The target is a putative acetyltransferase from Bacillaceae: MIKKIIEPSQIELDQIMNIWYQANCDAHDFINKRYWAERIEQVRELIPTATLYVFIKANEIVAFIGLAEHFIAGLFVKQQYRGQGIGQQLLQQAMRDQNSLELAVYCDNKQAVTFYQKNNFAIVEEKLDPAVEAMEYRMEWKR

The starting binder is a nanobody, numbered sequentially along its chain: QVQLQESGGGLVQAGGSLRLSCAASGNTRSIYYMGWYRQAPGKEREFVAAIWRNGNAGYADSVKGRFTISRDNAKNTVYLQMNSLKPEDTAVYYCASNLGSYWGQGTQVTVSS

Backbone model:
Amino acid sequence: MIKKIIEPSQIELDQIMNIWYQANCDAHDFINKRYWAERIEQVRELIPTATLYVFIKANEIVAFIGLAEHFIAGLFVKQQYRGQGIGQQLLQQAMRDQNSLELAVYCDNKQAVTFYQKNNFAIVEEKLDPAVEAMEYRMEWKR
Amino acid sequence: QVQLQESGGGLVQAGGSLRLSCAASGNTRSIYYMGWYRQAPGKEREFVAAIWRNGNAGYADSVKGRFTISRDNAKNTVYLQMNSLKPEDTAVYYCASNLGSYWGQGTQVTVSS
């Protein structure tokens, strides 16, 4: 079940931040886990300022998408719930409210690149992220 | 590449105000949010405020209600309005983008009692 969250509770924010950290570590073995750990505090302050849709299963948040207008700041699914179409449903929720969407994804995160390409996102730019010395794609979808 | 240039730092008395600016240049389409961090002598760098391209903003608890971050998308510039300044706000203030992918050189803010 998808729910829009306007002001997440501390419990909801704890669940979201745990998913954020674990999913980024899982997807980015080419980036030191310390990079993600060091950014937990600032991301925790930024997430409530985004538009949030969460997927709830068994009374807990198992996935979320964060949006800043047209920008997908993140789309993450808890490991044990991956491969069940949850990420697709959250992305379709974001598409419902928008005429276009954009995002950045590391080139070496091949699962995410493939997922977005299957959802009609196109790669429009490639650049280096000097903080982690890894290449990123900027990807766009238009209705 | 993105370059970030801060300005507006200086010396101010407690209770005063300053406005910092951060101008971005280069591939600014790749900037999704910008923020301010600060580092006092002998302390770790800490988050102050950040703003998304759409204007939504977040703040550290220590500055809520006193600092306001804003942006001018046409100028690719982000501002930090700092009001009711306290001596503990003394630090080098850094502009950064996209979770620290790019950093400015820093601008000194000194608040005297």
């Amino acid at each position: 079940m998808i729910k829009k969250i306007i002001e997440p509770s501390q419990i909801e924010l704890d669940q979201i931040m745990n998913i954020w950290y674990q999913a980024n570590c899982d997807a980015h073995d080419f980036i030191n886990k310390r990079y993600w750990a060091e950014r937990i505090e600032q991301v925790r302050e930024l997430i409530p300022t985004a538009t949030l849709y969460v997927f709830i299963k068994a009374n807990e948040i198992v996935a979320f998408i964060g949006l800043a207008e047209h920008f997908i700041a993140g789309l993450f699914v808890k490991q044990q719930y991956r491969g069940q179409g949850i990420g697709q449903q959250l992305l379709q929720q974001a598409m419902r409210d928008q005429n276009s969407l954009e995002l950045a994804v590391y080139c070496d995160n091949k699962q995410a690149v493939t997922f977005y390409q299957k959802n009609n996102f196109a790669i429009v730019e490639e650049k280096l992220d000097p903080a982690v010395e890894a290449m990123e794609y900027r990807m766009e979808w238009k209705r | 590449q993105v370059q970030l240039q801060e300005s507006g730092g200086g010396l101010v008395q407690a209770g005063g105000s300053l406005r910092l600016s951060c101008a971005a240049s280069g591939n600014t389409r790749s900037i999704y949010y910008m923020g301010w961090y600060r580092q006092a002598p002998g302390k770790e760098r800490e988050f102050v405020a950040a703003i998304w391209r759409n204007g939504n903003a977040g703040y550290a608890d220590s500055v809520k209600g006193r600092f306001t971050i804003s942006r001018d998308n046409a100028k690719n510039t982000v501002y930090l309005q700092m009001n009711s300044l306290k001596p503990e706000d003394t630090a080098v203030y850094y502009c950064a983008s996209n979770l620290g992918s790019y950093w400015g050189q820093g601008t000194q803010v000194t608040v005297s009692s």

All structures here are computed, and their effects on binding are predictions that no experiment has tested.

## Step 1: W52A and N54D

In the binder's CDR2, Trp52 rests against target Leu46, Ala68, Phe71 and Ala73 and hydrogen-bonds to Thr49, while Asn54 grazes target Ala68 and Glu69. What do W52A and N54D do?

The pair is predicted to weaken binding. Neither new residue keeps a steady contact, although binder Tyr32 now reaches target Glu102. Removing a large ring from a hydrophobic patch is the likely cost, but the new negative charge may contribute.

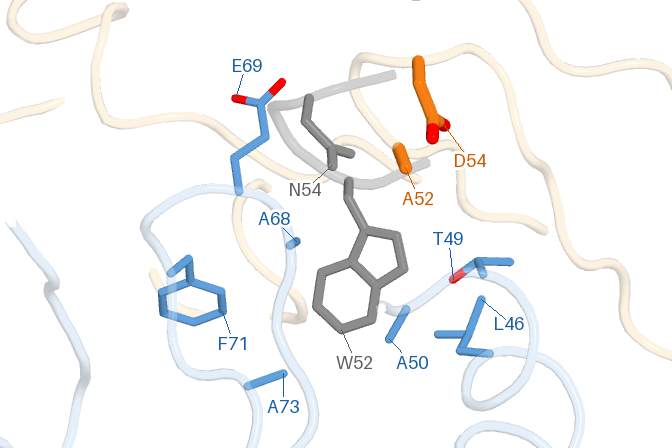
W52A and N54D near target Leu46, Glu69 and Phe71, with old side chains in gray, new ones in orange and target residues in blue. Dashes in these pictures mark polar contacts in a single prediction; the description keeps to bonds found in a majority of the models.

## Step 2: S30L, Y32I, A57S and L99F

Binder Ser30 touches target Lys127, Tyr32 meets target Phe71 and Ala104, and Ala57 brushes target Thr49. In CDR3, Leu99 lies against target Gln42, its backbone hydrogen-bonded to target Arg39. How do S30L, Y32I, A57S and L99F fare?

This is a much poorer predicted binder, with no reliable placement on the target. Reshaping positions 32 and 99 may spoil the fit, though no single substitution can be blamed.

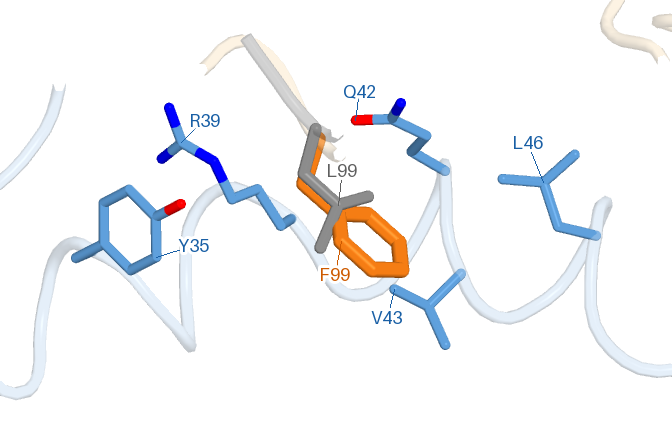
L99F beside target Arg39, Gln42 and Val43.

## Step 3: Y32F

What if Y32F removes just the hydroxyl from Tyr32, the CDR1 residue lying against target Phe71 and Ala104?

Predicted binding weakens. The ring stays on target Phe71 but trades Ala104 for Glu102. The hydroxyl may help position the ring or suit the polar surroundings, although it has no evident hydrogen bond to the target.

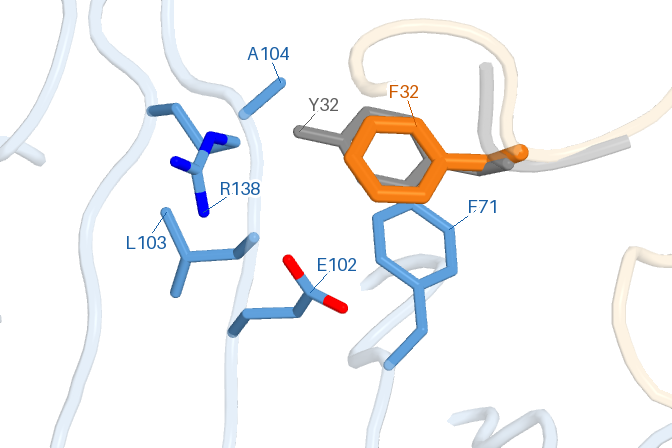
Y32F among target Phe71, Glu102 and Ala104.

## Step 4: R29V, S30N, N54L and G58R

Binder Arg29 sits near the like-charged target Arg138, and Ser30 touches target Lys127. Binder Asn54 skims target Ala68 and Glu69, as Gly58 does target Glu45 and Thr49. What comes of R29V, S30N, N54L and G58R?

Together they are predicted to destabilize the complex severely. No dependable binding mode emerges, so the cause is unclear, but any relief from charge repulsion is apparently outweighed.

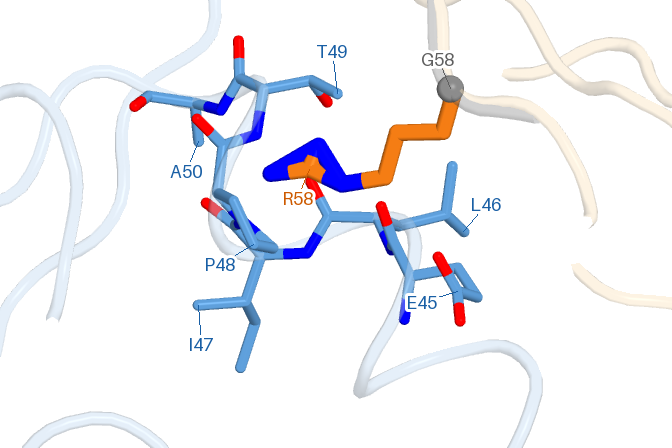
G58R near target Glu45 and Thr49, with the variant laid onto the earlier design's pose.

## Step 5: G58Y

Gly58 in CDR2 makes only glancing contact with target Glu45 and Thr49. What happens when G58Y gives it an aromatic side chain?

This substitution alone is predicted to weaken binding sharply, leaving the nanobody's position uncertain. Glycine may permit a close approach to the target helix, or a backbone shape that a side chain disturbs.

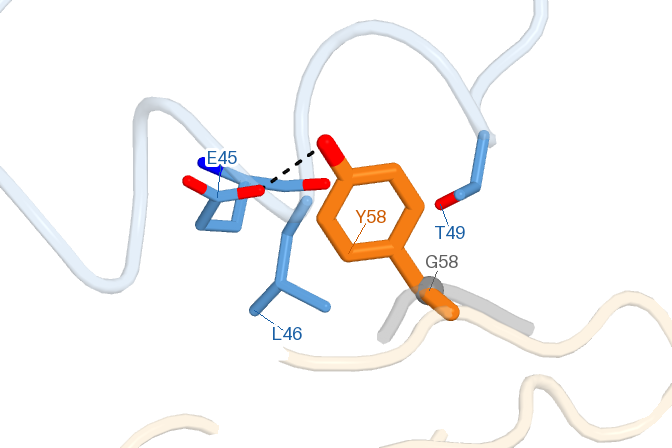
G58Y facing target Glu45, Leu46 and Thr49.

## Step 6: R29W and W52S

R29W replaces the binder arginine near target Arg138, while W52S replaces the tryptophan covering target Leu46, Ala68, Phe71 and Ala73. How does moving a tryptophan from CDR2 to CDR1 play out?

The result is a far poorer predicted binder that cannot be placed with confidence. As in step 1, a small residue at position 52 probably leaves the hydrophobic patch uncovered.

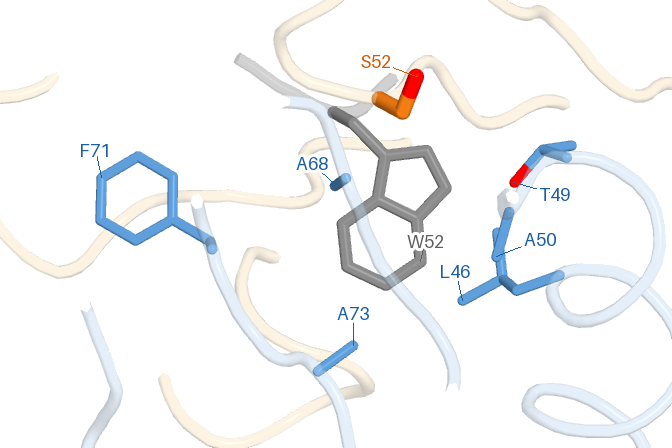
W52S beside target Leu46, Ala68, Phe71 and Ala73.

## Step 7: W52L, R53F, N54S and G100L

Beside Trp52 on that patch, binder Arg53 forms a salt bridge with target Glu102. Binder Asn54 lightly touches target Ala68 and Glu69, and Gly100 brushes target Ala131. What follows from W52L, R53F, N54S and G100L?

Predicted binding weakens greatly, and no convincing complex forms in the model. Leucine is hydrophobic but lacks tryptophan's breadth and hydrogen-bond donor, and phenylalanine cannot make a salt bridge. Either loss could matter.

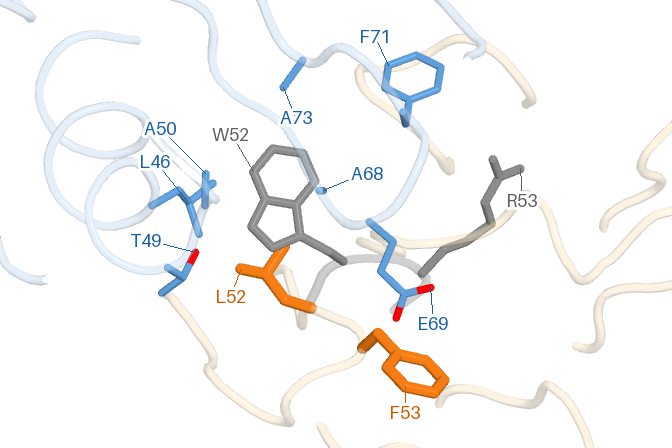
W52L and R53F near target Leu46, Glu69 and Phe71.

## Step 8: A50Y

Binder Ala50, in CDR2, sets its methyl group against target Leu46. How does the site respond to A50Y?

The substitution is predicted to destabilize the complex heavily, with no trustworthy arrangement of the partners. A space that suits a methyl group probably cannot hold a tyrosine ring.

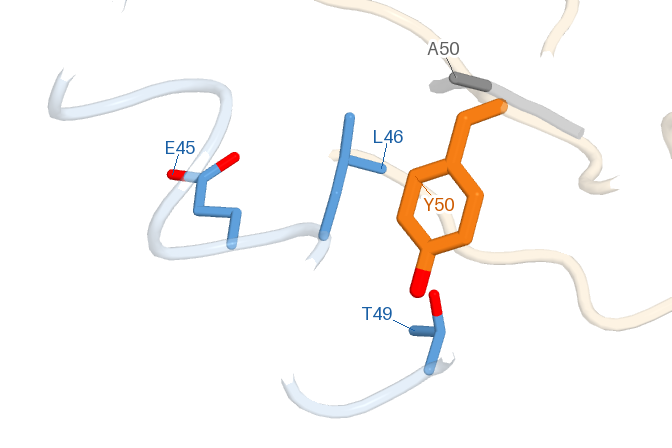
A50Y next to target Glu45, Leu46 and Thr49.

## Step 9: Y33L

The starting design is still the running best, and its CDR1 residue Tyr33 also leans on target Leu46. What does Y33L change?

It is predicted to strengthen binding, and this design becomes the running best. Leu33 touches the same target leucine, so the contacts alone do not explain the gain. A smaller aliphatic side chain may simply fit more comfortably.

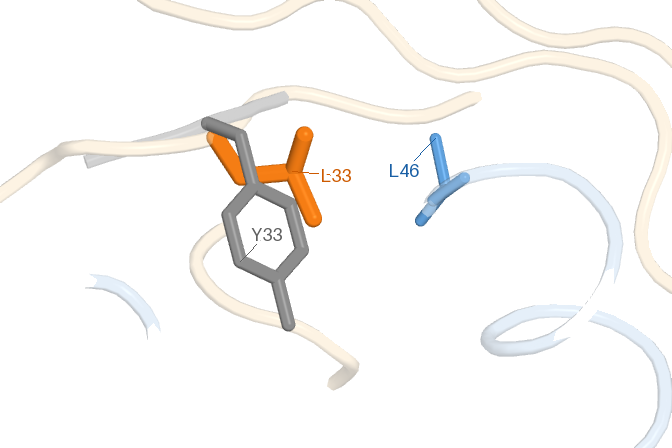
Y33L against target Leu46.

## Step 10: G58D, L99R, G100R and Y102F

Binder Gly58 skims target Glu45, Leu46 and Thr49. In CDR3, Leu99 engages target Arg39 and Gln42, Gly100 grazes target Ala131, and Tyr102 rests on target Pro130. Where do G58D, L99R, G100R and Y102F lead?

They give a much poorer predicted binder than the running best, with no settled orientation. Repulsion is one possibility, since the aspartate would lie near target Glu45 and at least one arginine near target Arg39.

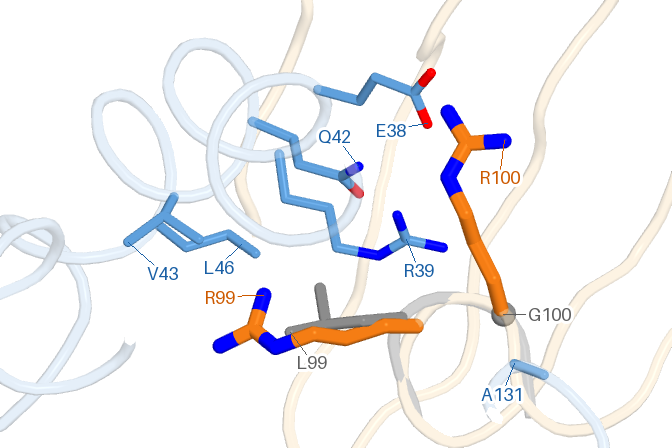
L99R and G100R near target Arg39, Gln42 and Ala131, with the variant superimposed on the earlier design's pose.

## Step 11: S30W and N56K

Binder Ser30 touches only target Lys127, and Asn56 hydrogen-bonds to the backbone of target Thr49. What is the effect of S30W with N56K?

The pair is predicted to stabilize the complex, and both carry forward. Trp30 hydrogen-bonds to target Glu125 and spreads across two strands, covering Glu125, Glu126, Lys127, Glu136, Tyr137 and Arg138. Binder Lys56 lies against target Thr49 without the old hydrogen bond.

Long charged side chains have hydrocarbon stems on which a flat ring can rest. That makes Trp30 the likelier source of the gain, though it is never tested alone.

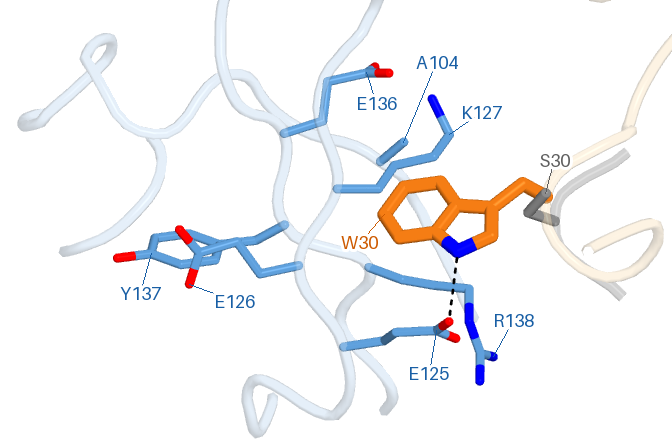
S30W with target Glu125, Lys127, Glu136 and Arg138.

## Step 12: R53S and G58R

Binder Arg53 pairs with target Glu102, while Gly58 hardly touches target Glu45, Leu46 and Thr49. What if R53S and G58R relocate the arginine?

Modeled binding becomes far weaker. Arg58 gains a salt bridge to target Glu45, a hydrogen bond to its backbone and contact with Thr49, and binder Leu99 reaches target Val43. But Ser53 has no steady partner, binder Ala50 leaves target Leu46, and Trp52 leaves target Phe71. The new polar contacts seem to come at the expense of central packing.

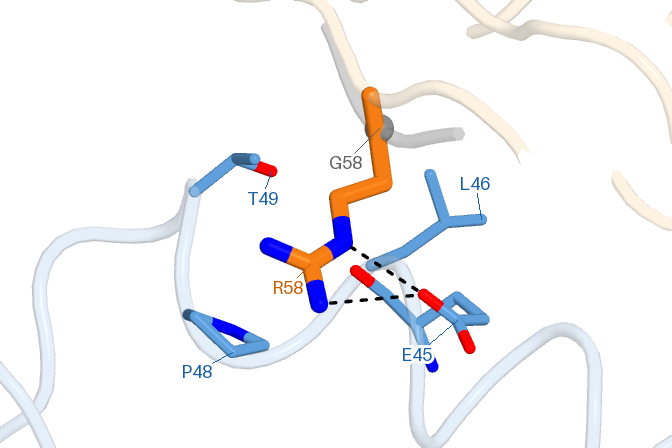
G58R alongside target Glu45, Leu46 and Thr49.

## Step 13: A50S, A57W, Y59G and Y102H

Binder Ala50 meets target Leu46, and Tyr102 meets target Pro130. Binder Ala57 and Tyr59 just brush target Thr49 and Glu45, respectively. How do A50S, A57W, Y59G and Y102H turn out?

They make a better predicted binder, and all four join the running best. Ser50 keeps target Leu46 and adds a hydrogen bond to Gln42, His102 stays on target Pro130, and Trp57 and Gly59 remain marginal. Elsewhere, binder Phe47 picks up target Glu41, and Trp52 regains contact with target Leu46. Serine plausibly helps by adding a bond with little bulk, but the credit cannot be divided.

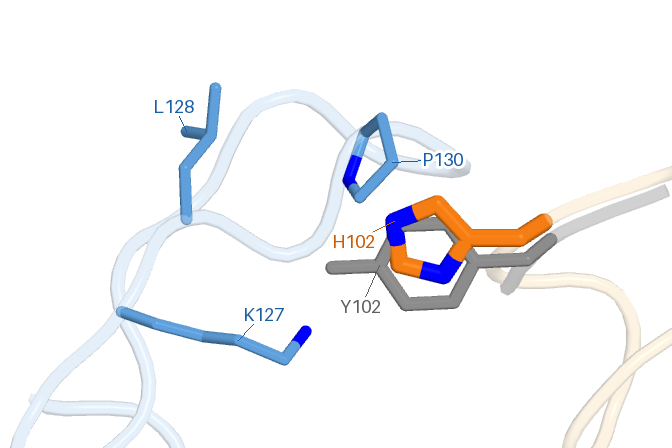
Y102H near target Lys127, Leu128 and Pro130.

## Step 14: S50E

Binder Ser50 now hydrogen-bonds to target Gln42 and touches Leu46. What does the longer, charged side chain of S50E do?

It is predicted to weaken binding substantially. Glu50 keeps both partners, yet over in CDR1, Arg29 loses a salt bridge to target Glu125 and Trp30 stops packing against that residue. Extra bulk may shift the whole nanobody, and burying a charge may add to the cost.

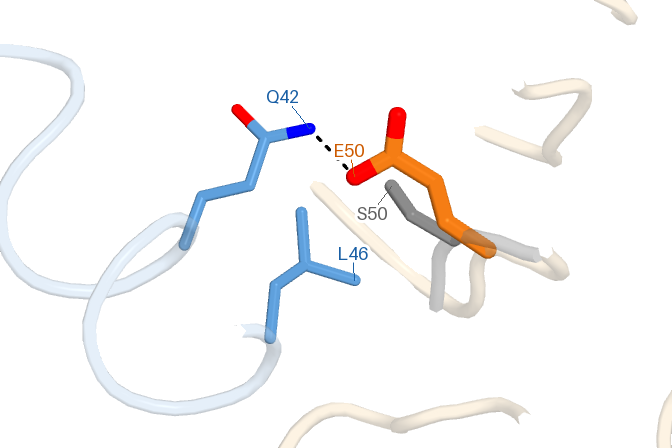
S50E beside target Gln42 and Leu46.

## Step 15: L33Y, S50Q, R53K and N54F

Binder Leu33 and Ser50 share target Leu46, with the serine also bonded to target Gln42. Binder Arg53 pairs with target Glu102, and Asn54 now rests on target Glu69. What happens with L33Y, S50Q, R53K and N54F?

The modeled complex is strongly destabilized. Tyr33 and Gln50 keep target Leu46, Gln50 hydrogen-bonds to the side chain and backbone of target Gln42, and Phe54 touches target Glu69 and His70. However, Lys53 loses the salt bridge, and the framework's Tyr37 and Phe47 lose packing against target Gln42 and Glu41, respectively. Crowding at position 50 and lysine's shorter reach are plausible causes.

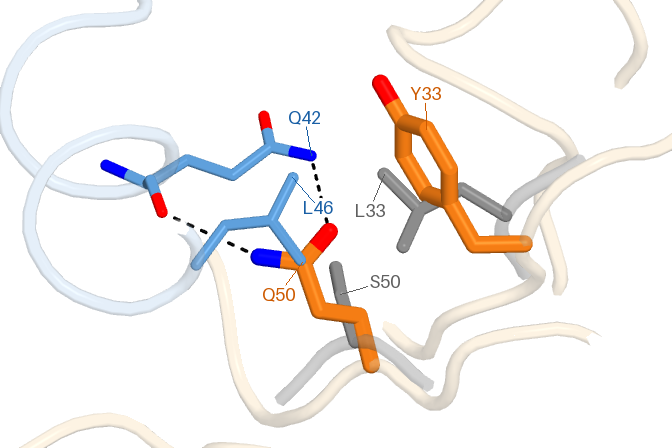
S50Q and L33Y next to target Gln42 and Leu46.

## Step 16: Y32L and S101N

Binder Tyr32 sits against target Phe71, and Ser101 in CDR3 hydrogen-bonds to target Asp129. What do Y32L and S101N bring?

Binding is predicted to weaken greatly. Both positions keep their partners, and CDR3 gains contacts with target Gln42 and Val43. Yet binder Trp52 loses target Phe71, and Arg53 loses its salt bridge to target Glu102. Tyr32 may help organize these CDR2 contacts, though an effect of Asn101 cannot be excluded.

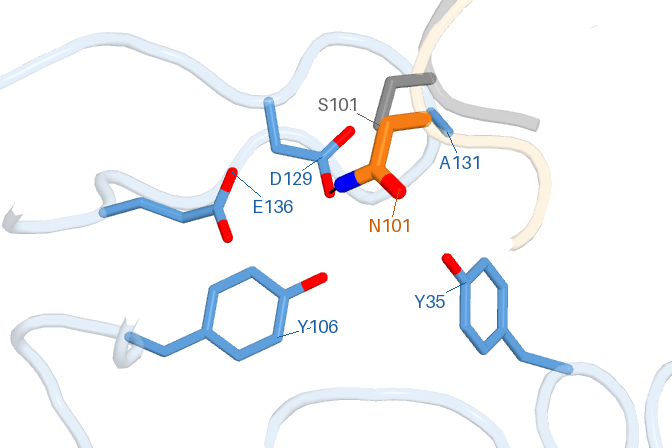
S101N among target Tyr35, Asp129 and Ala131.

## The resulting design

The overall best comes from step 13 and is a far better predicted binder than the start, with a confidently modeled interface.

It carries S30W, Y33L, A50S, N56K, A57W, Y59G and Y102H: QVQLQESGGGLVQAGGSLRLSCAASGNTRWIYLMGWYRQAPGKEREFVASIWRNGKWGGADSVKGRFTISRDNAKNTVYLQMNSLKPEDTAVYYCASNLGSHWGQGTQVTVSS

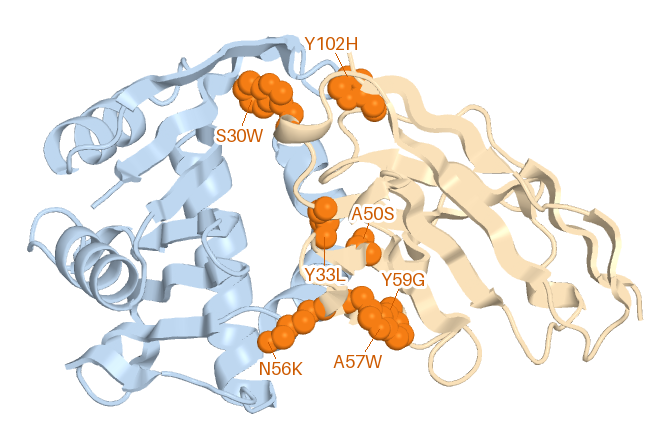
The whole final complex, with the target in pale blue, the binder in pale orange and side chains that differ from the start as orange spheres.

## What this target wants

The predictions favor a central Trp52 on the target's hydrophobic patch of Leu46, Ala68, Phe71 and Ala73. Around it, they favor binder Tyr32 against target Phe71, Leu33 against target Leu46, and Arg53 paired with target Glu102. Single substitutions support the choices at 32 and 33, while the case for 52 and 53 rests on combined changes.

Binder position 50 does best with a small side chain, alanine or serine, whereas position 30 has room for a tryptophan across the target's strands. The best model also keeps framework Tyr37 and Phe47 against the target helix, along with CDR3's Leu99. Binder Ser101 and a ring at 102 hold the target loop at Asp129 and Pro130.

The predictions argue against bulk at binder position 50, shrinking Trp52, and replacing Gly58, Tyr32 or Arg53. They also warn against extra hydrogen bonds or salt bridges that come at the cost of established packing.